A tyrosine on one of the target's helices, with an arginine, a lysine and an aspartate nearby, is the landmark of this site on a PadR family transcriptional regulator from a Gemmatimonadota bacterium. All structures here were computed, and every gain, loss or tie is an estimate rather than a measurement.

Target sequence: MADAYHIGEFEQLVLLASLRLEETAYGIEIRRVLQEEGQRSVSRGALYKTLDRLCDKHMLEWEVSDSTPERGGLPRRRFRVTPDGVTALRRSKQTLARLWDGLEEVLG

Starting 89-residue minibinder: SSFEKFKKLLEGFAEALEEELGITAKIELDEEKESGTIFLERDGDVKARLTFPEKKAEIVDRLIDFVVDNPGLVTEEALVNYYKEIAGE

Co-folded model of the target and the binder:
Amino acid sequence: MADAYHIGEFEQLVLLASLRLEETAYGIEIRRVLQEEGQRSVSRGALYKTLDRLCDKHMLEWEVSDSTPERGGLPRRRFRVTPDGVTALRRSKQTLARLWDGLEEVLG
Amino acid sequence: SSFEKFKKLLEGFAEALEEELGITAKIELDEEKESGTIFLERDGDVKARLTFPEKKAEIVDRLIDFVVDNPGLVTEEALVNYYKEIAGE
């Protein structure tokens, strides 16, 4: 169904940040990218809940990283965007492109 | 879903808590309820019982962040108080 690929704005940003980080898509790094590149404050609770929701939608998956001295010996979830997550992003981009088309005079 | 990945996450977290707090951490898993419980024990006494639903793995992440953000300052009481706060959201 078409609804299977629907994602909200924040979900889009989280998926994009995860893709940019590749092998280092830990929650703390995803938050940093969103705050730096997205120029917005991001609460940890909202981010982590969104990550879980995207996993429930099968758009993200994760594995437990090995504990290392650099991370204080604590395990971390490392996220990866799935093919379905990539598809959701592509559809969102296409929809936005269609709606942006012809609005350059107003929007730039 | 991969309950095995969640089990691995909890086991790693329990080990980290043992190092951070200098206590014993034991795990009880309930695959049917899709949850795990970490029991923190000192001198044979259970000091904390923290239950984590697999569907709310964020709770583990947030507790890990709490420990990272307060190095050397986390106590059993502080951990339990923060757990109650975020688990009640």
């Amino acid at each position: 169904m078409a609804d299977a690929y629907h994602i909200g704005e924040f979900e889009q940003l989280v998926l994009l940040a995860s893709l940019r980080l590749e092998e280092t898509a830990y929650g703390i790094e995803i938050r940093r990218v969103l705050q730096e590149e997205g120029q917005r404050s991001v609460s940890r609770g909202a981010l982590y809940k969104t990550l879980d929701r995207l996993c429930d939608k099968h758009m993200l998956e994760w594995e437990v990283s090995d504990s290392t001295p650099e991370r204080g010996g604590l395990p971390r979830r490392r996220f990866r965007v799935t093919p379905d997550g990539v598809t959701a992003l592509r559809r969102s981009k296409q929809t936005l492109a269609r709606l942006w088309d012809g609005l350059e005079e107003v929007l730039g | 879903s991969s309950f095995e990945k969640f089990k691995k996450l909890l086991e790693g977290f329990a080990e980290a808590l043992e190092e951070e707090l200098g206590i014993t951490a034991k795990i009880e898993l309930d695959e049917e309820k899709e949850s795990g419980t970490i029991f923190l024990e000192r001198d044979g006494d259970v000091k904390a019982r923290l239950t984590f639903p697999e569907k709310k793995a964020e709770i583990v992440d947030r507790l890990i962040d709490f420990v990272v953000d307060n190095p050397g300052l986390v106590t059993e009481e502080a951990l339990v108080n923060y757990y109650k706060e975020i688990a009640g959201e």

The binder's second helix lay against that tyrosine, Y48, and the target's neighboring R44, K49 and D52. Its first helix met the target's strand residues W62, V64 and R77 and loop residues L74 and P75. Substitutions always refer to the binder.

## Trial 1: positions 58 and 65

Were the binder to take on E58->P + D65->H, the predicted result would be a large loss of binding. No reliable pose emerged. Binder E58 had made a backbone hydrogen bond to target D52, while binder D65 had salt-bridged target R44 and hydrogen-bonded Y48. Proline has no backbone NH and histidine no negative charge, so either could have been responsible.

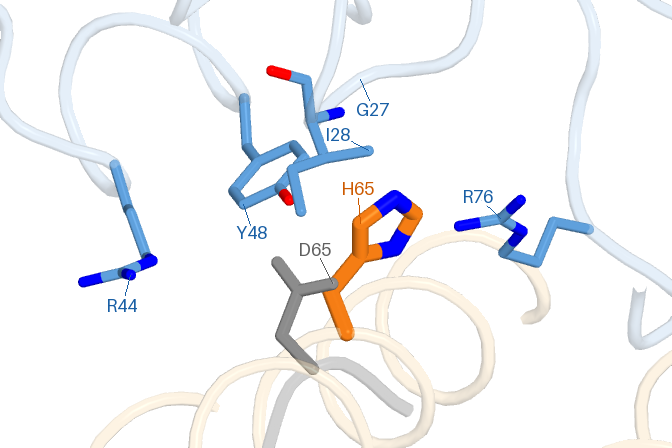
D65->H near target R44, Y48 and R76, with the old side chain gray, the new one orange and target residues blue. These views use one predicted model apiece and draw its polar contacts as dashes; some don't hold up in repeat predictions, and the text doesn't count them.

## Trial 2: positions 58 and 61

The predicted affinity class for E58->S + D61->Q was severely compromised, with no dependable pose. Serine probably covered less of target Y48 and K49, and glutamine could not replace binder D61's salt bridge with target R77. The two effects could not be separated.

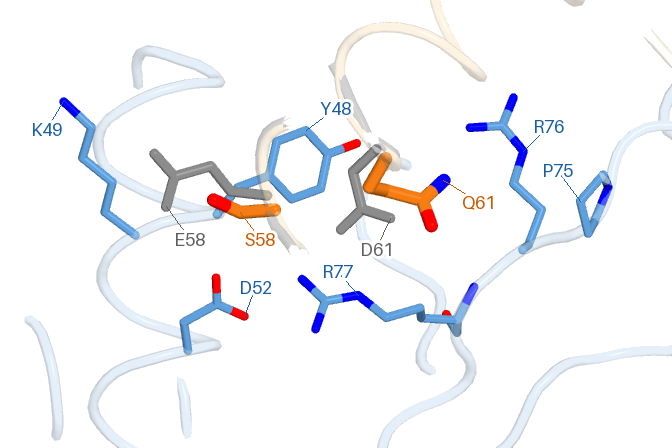
E58->S + D61->Q laid onto the earlier pose, near target Y48, K49, D52 and R77.

## Trial 3: position 69

Under D69->W, computed affinity went down. Tryptophan rested against target I28 and R44, but the aspartate's salt bridge to R44 disappeared, as did the one from binder D65. That arginine apparently valued charged partners over extra nonpolar surface.

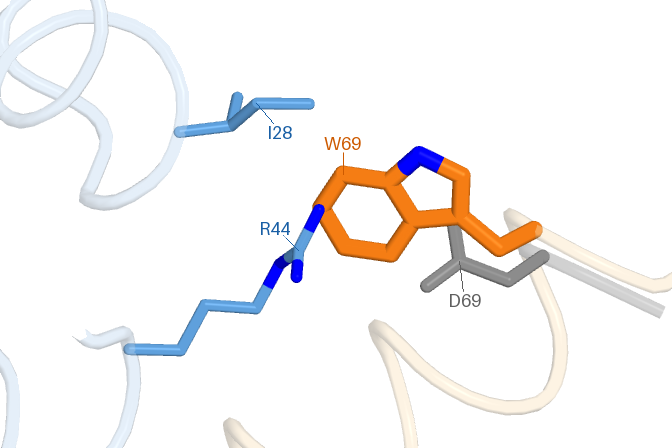
D69->W beside target I28 and R44.

## Trial 4: position 8

For the K8->R variant, the interface was modelled to bind far worse, and its pose was uncertain. The lysine had lain against target V64 from the first helix. Arginine keeps the charge, and that contact hardly explains so large a drop.

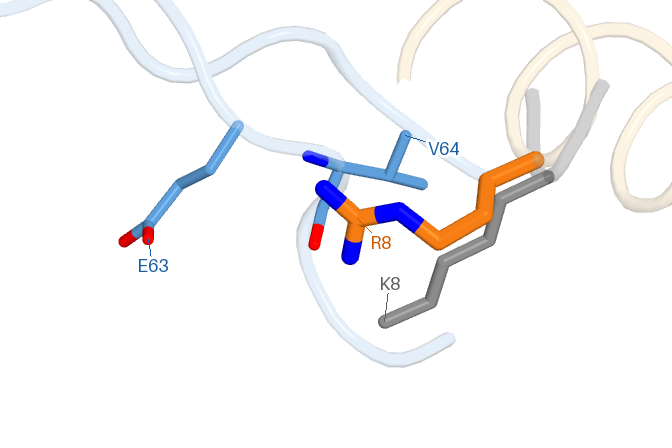
K8->R laid onto the earlier pose, near target E63 and V64.

## Trial 5: positions 58 and 68

Predicted affinity for the E58->D + V68->I variant stayed about the same. The shorter D58 formed a salt bridge with target K49, but lost the backbone hydrogen bond to target D52 and sat close to its negative charge. Binder I68 settled against target L74, which valine had only grazed. Gains and losses may have cancelled, and neither substitution was kept.

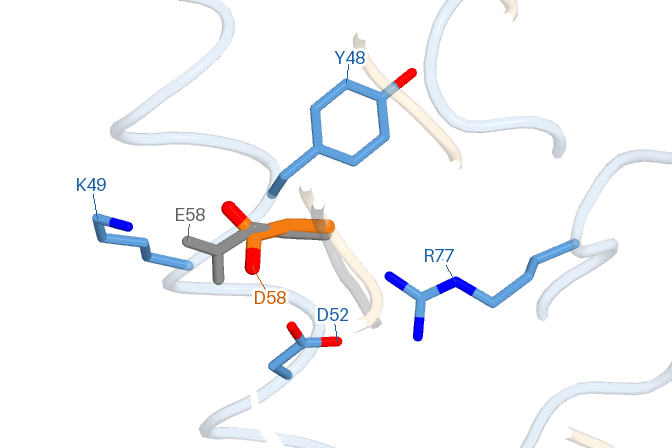
E58->D among target Y48, K49, D52 and R77.

## Trial 6: positions 5 and 58

Adopting K5->R + E58->Q brought a predicted improvement in binding. Binder R5 preserved the lysine's packing and backbone hydrogen bond with target W62. Binder Q58 kept the glutamate's contacts while removing a negative charge beside target D52, plausibly easing repulsion. Binder A57 also gained contact with target R77. Neither substitution could be credited alone, and the pair became the running best.

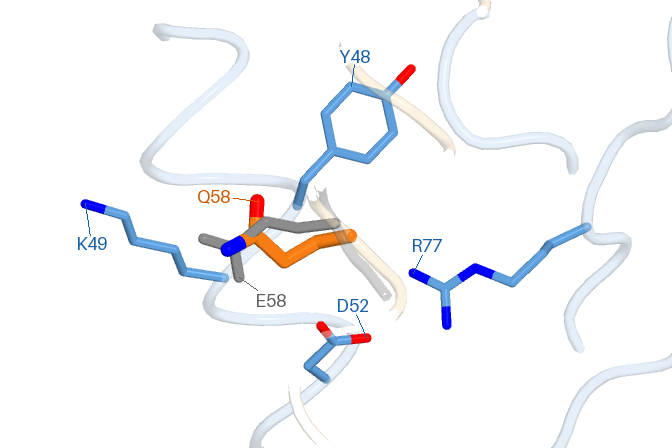
E58->Q among target Y48, K49, D52 and R77.

## Trial 7: position 12

The computed affinity class for G12->S was heavily compromised. Serine pressed against target P75, which glycine had scarcely reached, while binder L9 lost contact with that proline. The first helix may have shifted, though these small changes poorly account for the size of the loss.

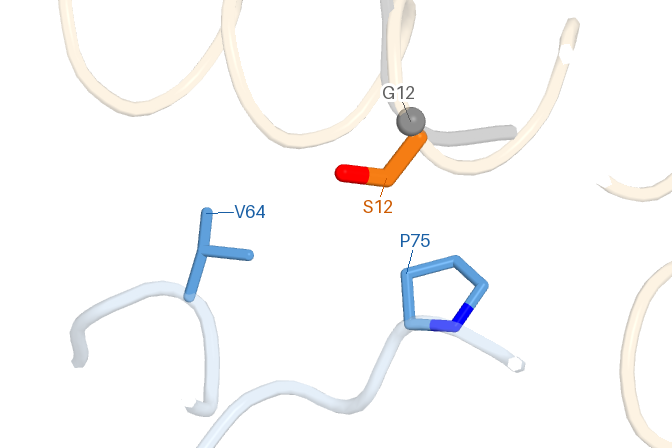
G12->S near target V64 and P75.

## Trial 8: position 57

Under A57->G, predicted affinity fell sharply. In the second helix, alanine had touched target R77 and hydrogen-bonded to target D52 through its backbone. Glycine lost that bond and most of the packing, and binder D65 lost a salt bridge to target R76. The methyl group probably both filled space and steadied the helix.

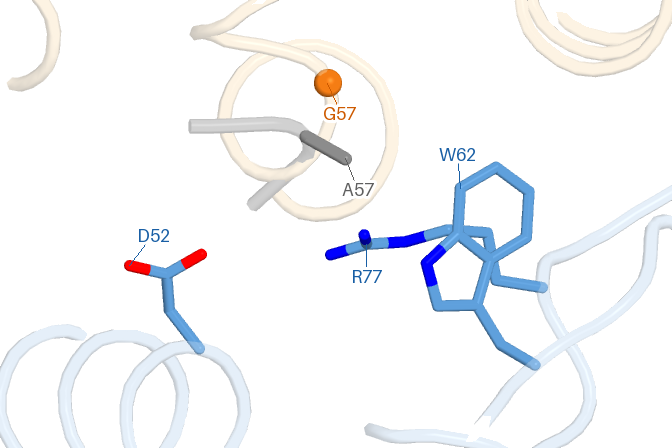
A57->G near target D52, W62 and R77.

## Trial 9: positions 5 and 8

The R5->V + K8->F variant was predicted to bind far worse and had no trustworthy pose. Valine cannot supply the arginine's side-chain hydrogen bond to the backbone of target W62, and phenylalanine put a rigid ring where lysine had met target V64. Either might have unseated the first helix.

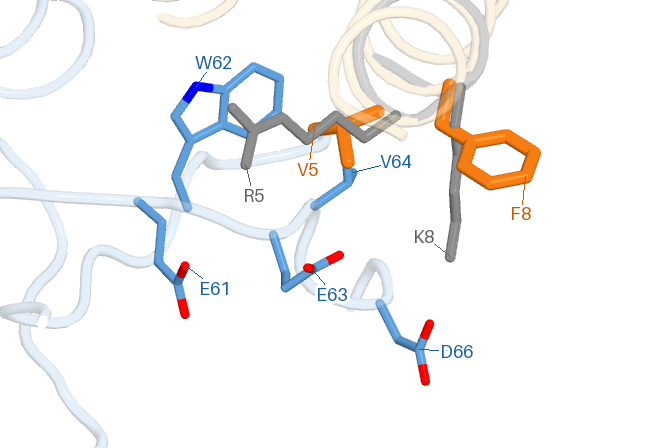
R5->V + K8->F laid onto the earlier pose, near target E61, W62, E63 and V64.

## Trial 10: position 19

Predicted affinity for the E19->K variant went up. Neither side chain at this first-helix position made lasting contact with the target, and binder E89 lost its packing against target K49, so the contacts offer no explanation. K19 joined the running best.

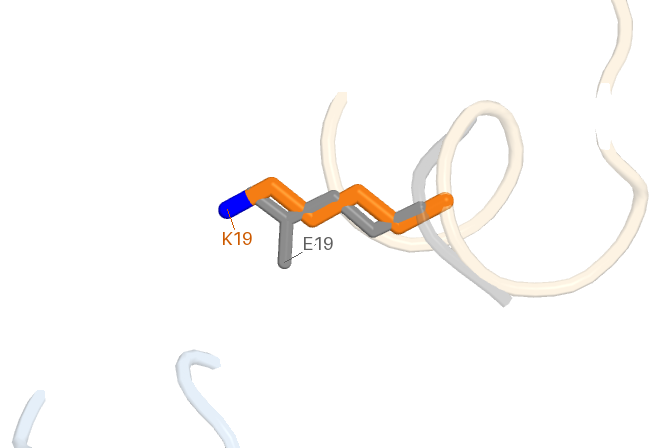
E19->K, with no target residue close enough to be drawn.

## Trial 11: positions 5 and 57

With R5->I + A57->Y, the expected result was a large loss of binding. Binder I5 still touched target W62 but made no hydrogen bond. Binder Y57 reached target W62 and R77, yet positions 57 and 58 both lost their backbone bonds to target D52. The ring may have wedged the helix away, although the isoleucine could also have contributed.

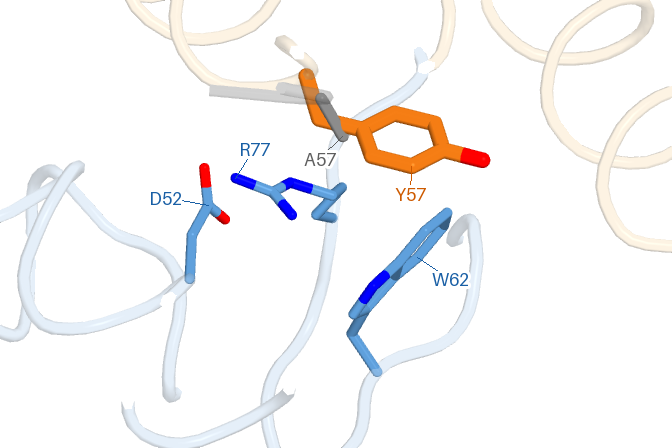
A57->Y near target D52, W62 and R77.

## Trial 12: position 9

The predicted affinity class for L9->A was badly compromised, and no convincing pose was found. The leucine had nestled among target W62, P75 and R77. Alanine was presumably too short to fill that hollow.

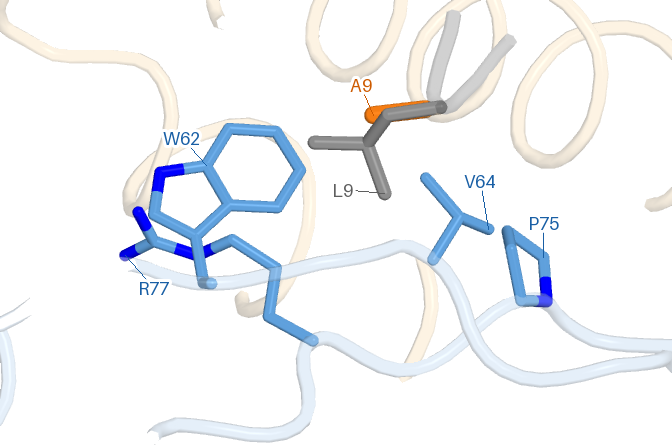
L9->A laid onto the earlier pose, near target W62, V64, P75 and R77.

## Trial 13: position 65

Under D65->E, modelled affinity held roughly steady. Glutamate retained the salt bridge to target R44 and the hydrogen bond to Y48, and traded packing on R44 for a bond to the backbone of target I28. Having a carboxylate seemed to matter more than its reach. The running best kept D65.

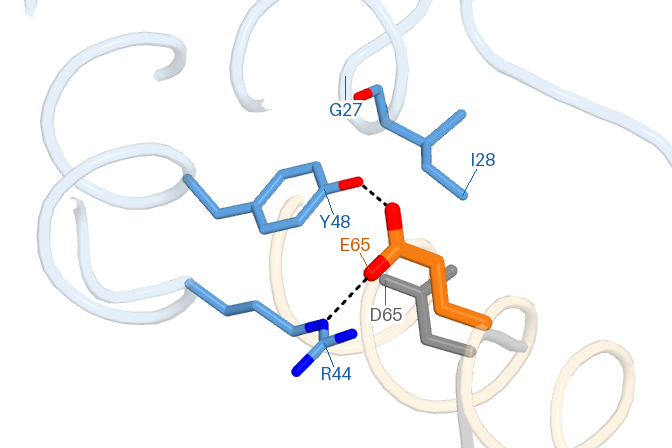
D65->E near target I28, R44 and Y48.

## Trial 14: position 58

For the Q58->F variant, the interface was predicted to bind much as before. Like glutamine, phenylalanine lay against target Y48, K49 and D52 and kept the backbone hydrogen bond, suggesting that a polar side chain was unnecessary here. Q58 stayed.

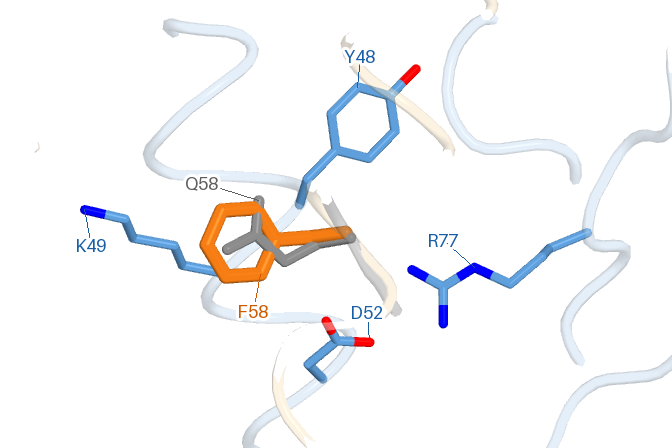
Q58->F among target Y48, K49, D52 and R77.

## Trial 15: position 12

Predicted affinity for the G12->S variant went up. This time serine both touched target P75 and hydrogen-bonded to its backbone. Binder D61 gained a salt bridge and a backbone hydrogen bond with target R76, while binder E15 replaced A16 and I64 against target L74.

S12 entered the running best. The only sequence difference from trial 7 was K19, so the serine's value apparently depended on its background, or on which pose was modelled.

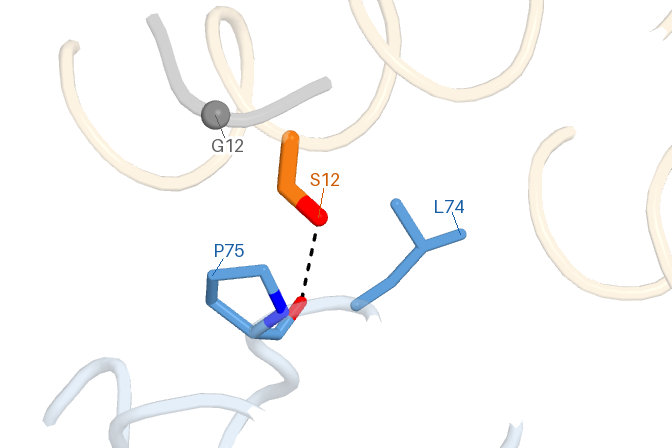
G12->S beside target L74 and P75.

## Trial 16: position 5

Reverting with R5->K gave a predicted loss of binding. Lysine made the same kinds of contact with target W62, but binder S12 and D61 lost their hydrogen bonds involving target P75 and R76. Arginine may have positioned the first helix better for those bonds, and it was retained.

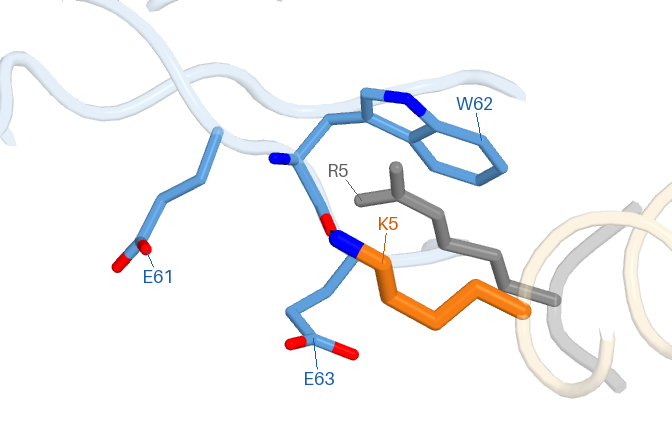
R5->K near target E61, W62 and E63.

## The overall best

The design from trial 15 carried K5->R + G12->S + E19->K + E58->Q. It had a confidently modelled interface and was predicted to bind far better than the start.

Final sequence: SSFERFKKLLESFAEALEKELGITAKIELDEEKESGTIFLERDGDVKARLTFPEKKAQIVDRLIDFVVDNPGLVTEEALVNYYKEIAGE

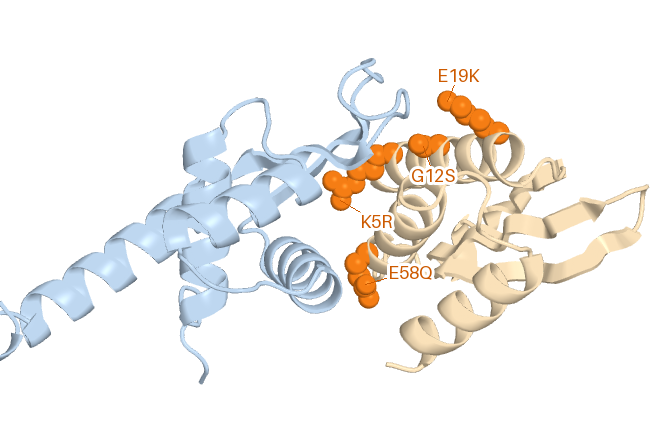
The whole final complex, with the target pale blue, the binder pale orange and side chains that differ from the start as orange spheres.

## What this target wants

On the binder's first helix, the predictions favor arginine at 5 for the backbone of target W62, lysine at 8 against target V64, and leucine at 9 against target R77. Serine at 12, bonded to target P75, was favored only alongside K19, whose own benefit remained unexplained.

On the second helix, they favor alanine at 57 and a sizeable neutral residue at 58, either glutamine or phenylalanine, with both backbones bonded to target D52. Acids at 61, 65 and 69 suit the target's R44, R76 and R77, and position 65 accepts aspartate or glutamate.

They argue against shrinking binder L9, arginine at 8, glycine at 57, and trading the acid at 69 for tryptophan. Nonpolar residues at 5, phenylalanine at 8, tyrosine at 57, proline or serine at 58, and removing the acids at 61 or 65 also look risky, though these were only tested in pairs.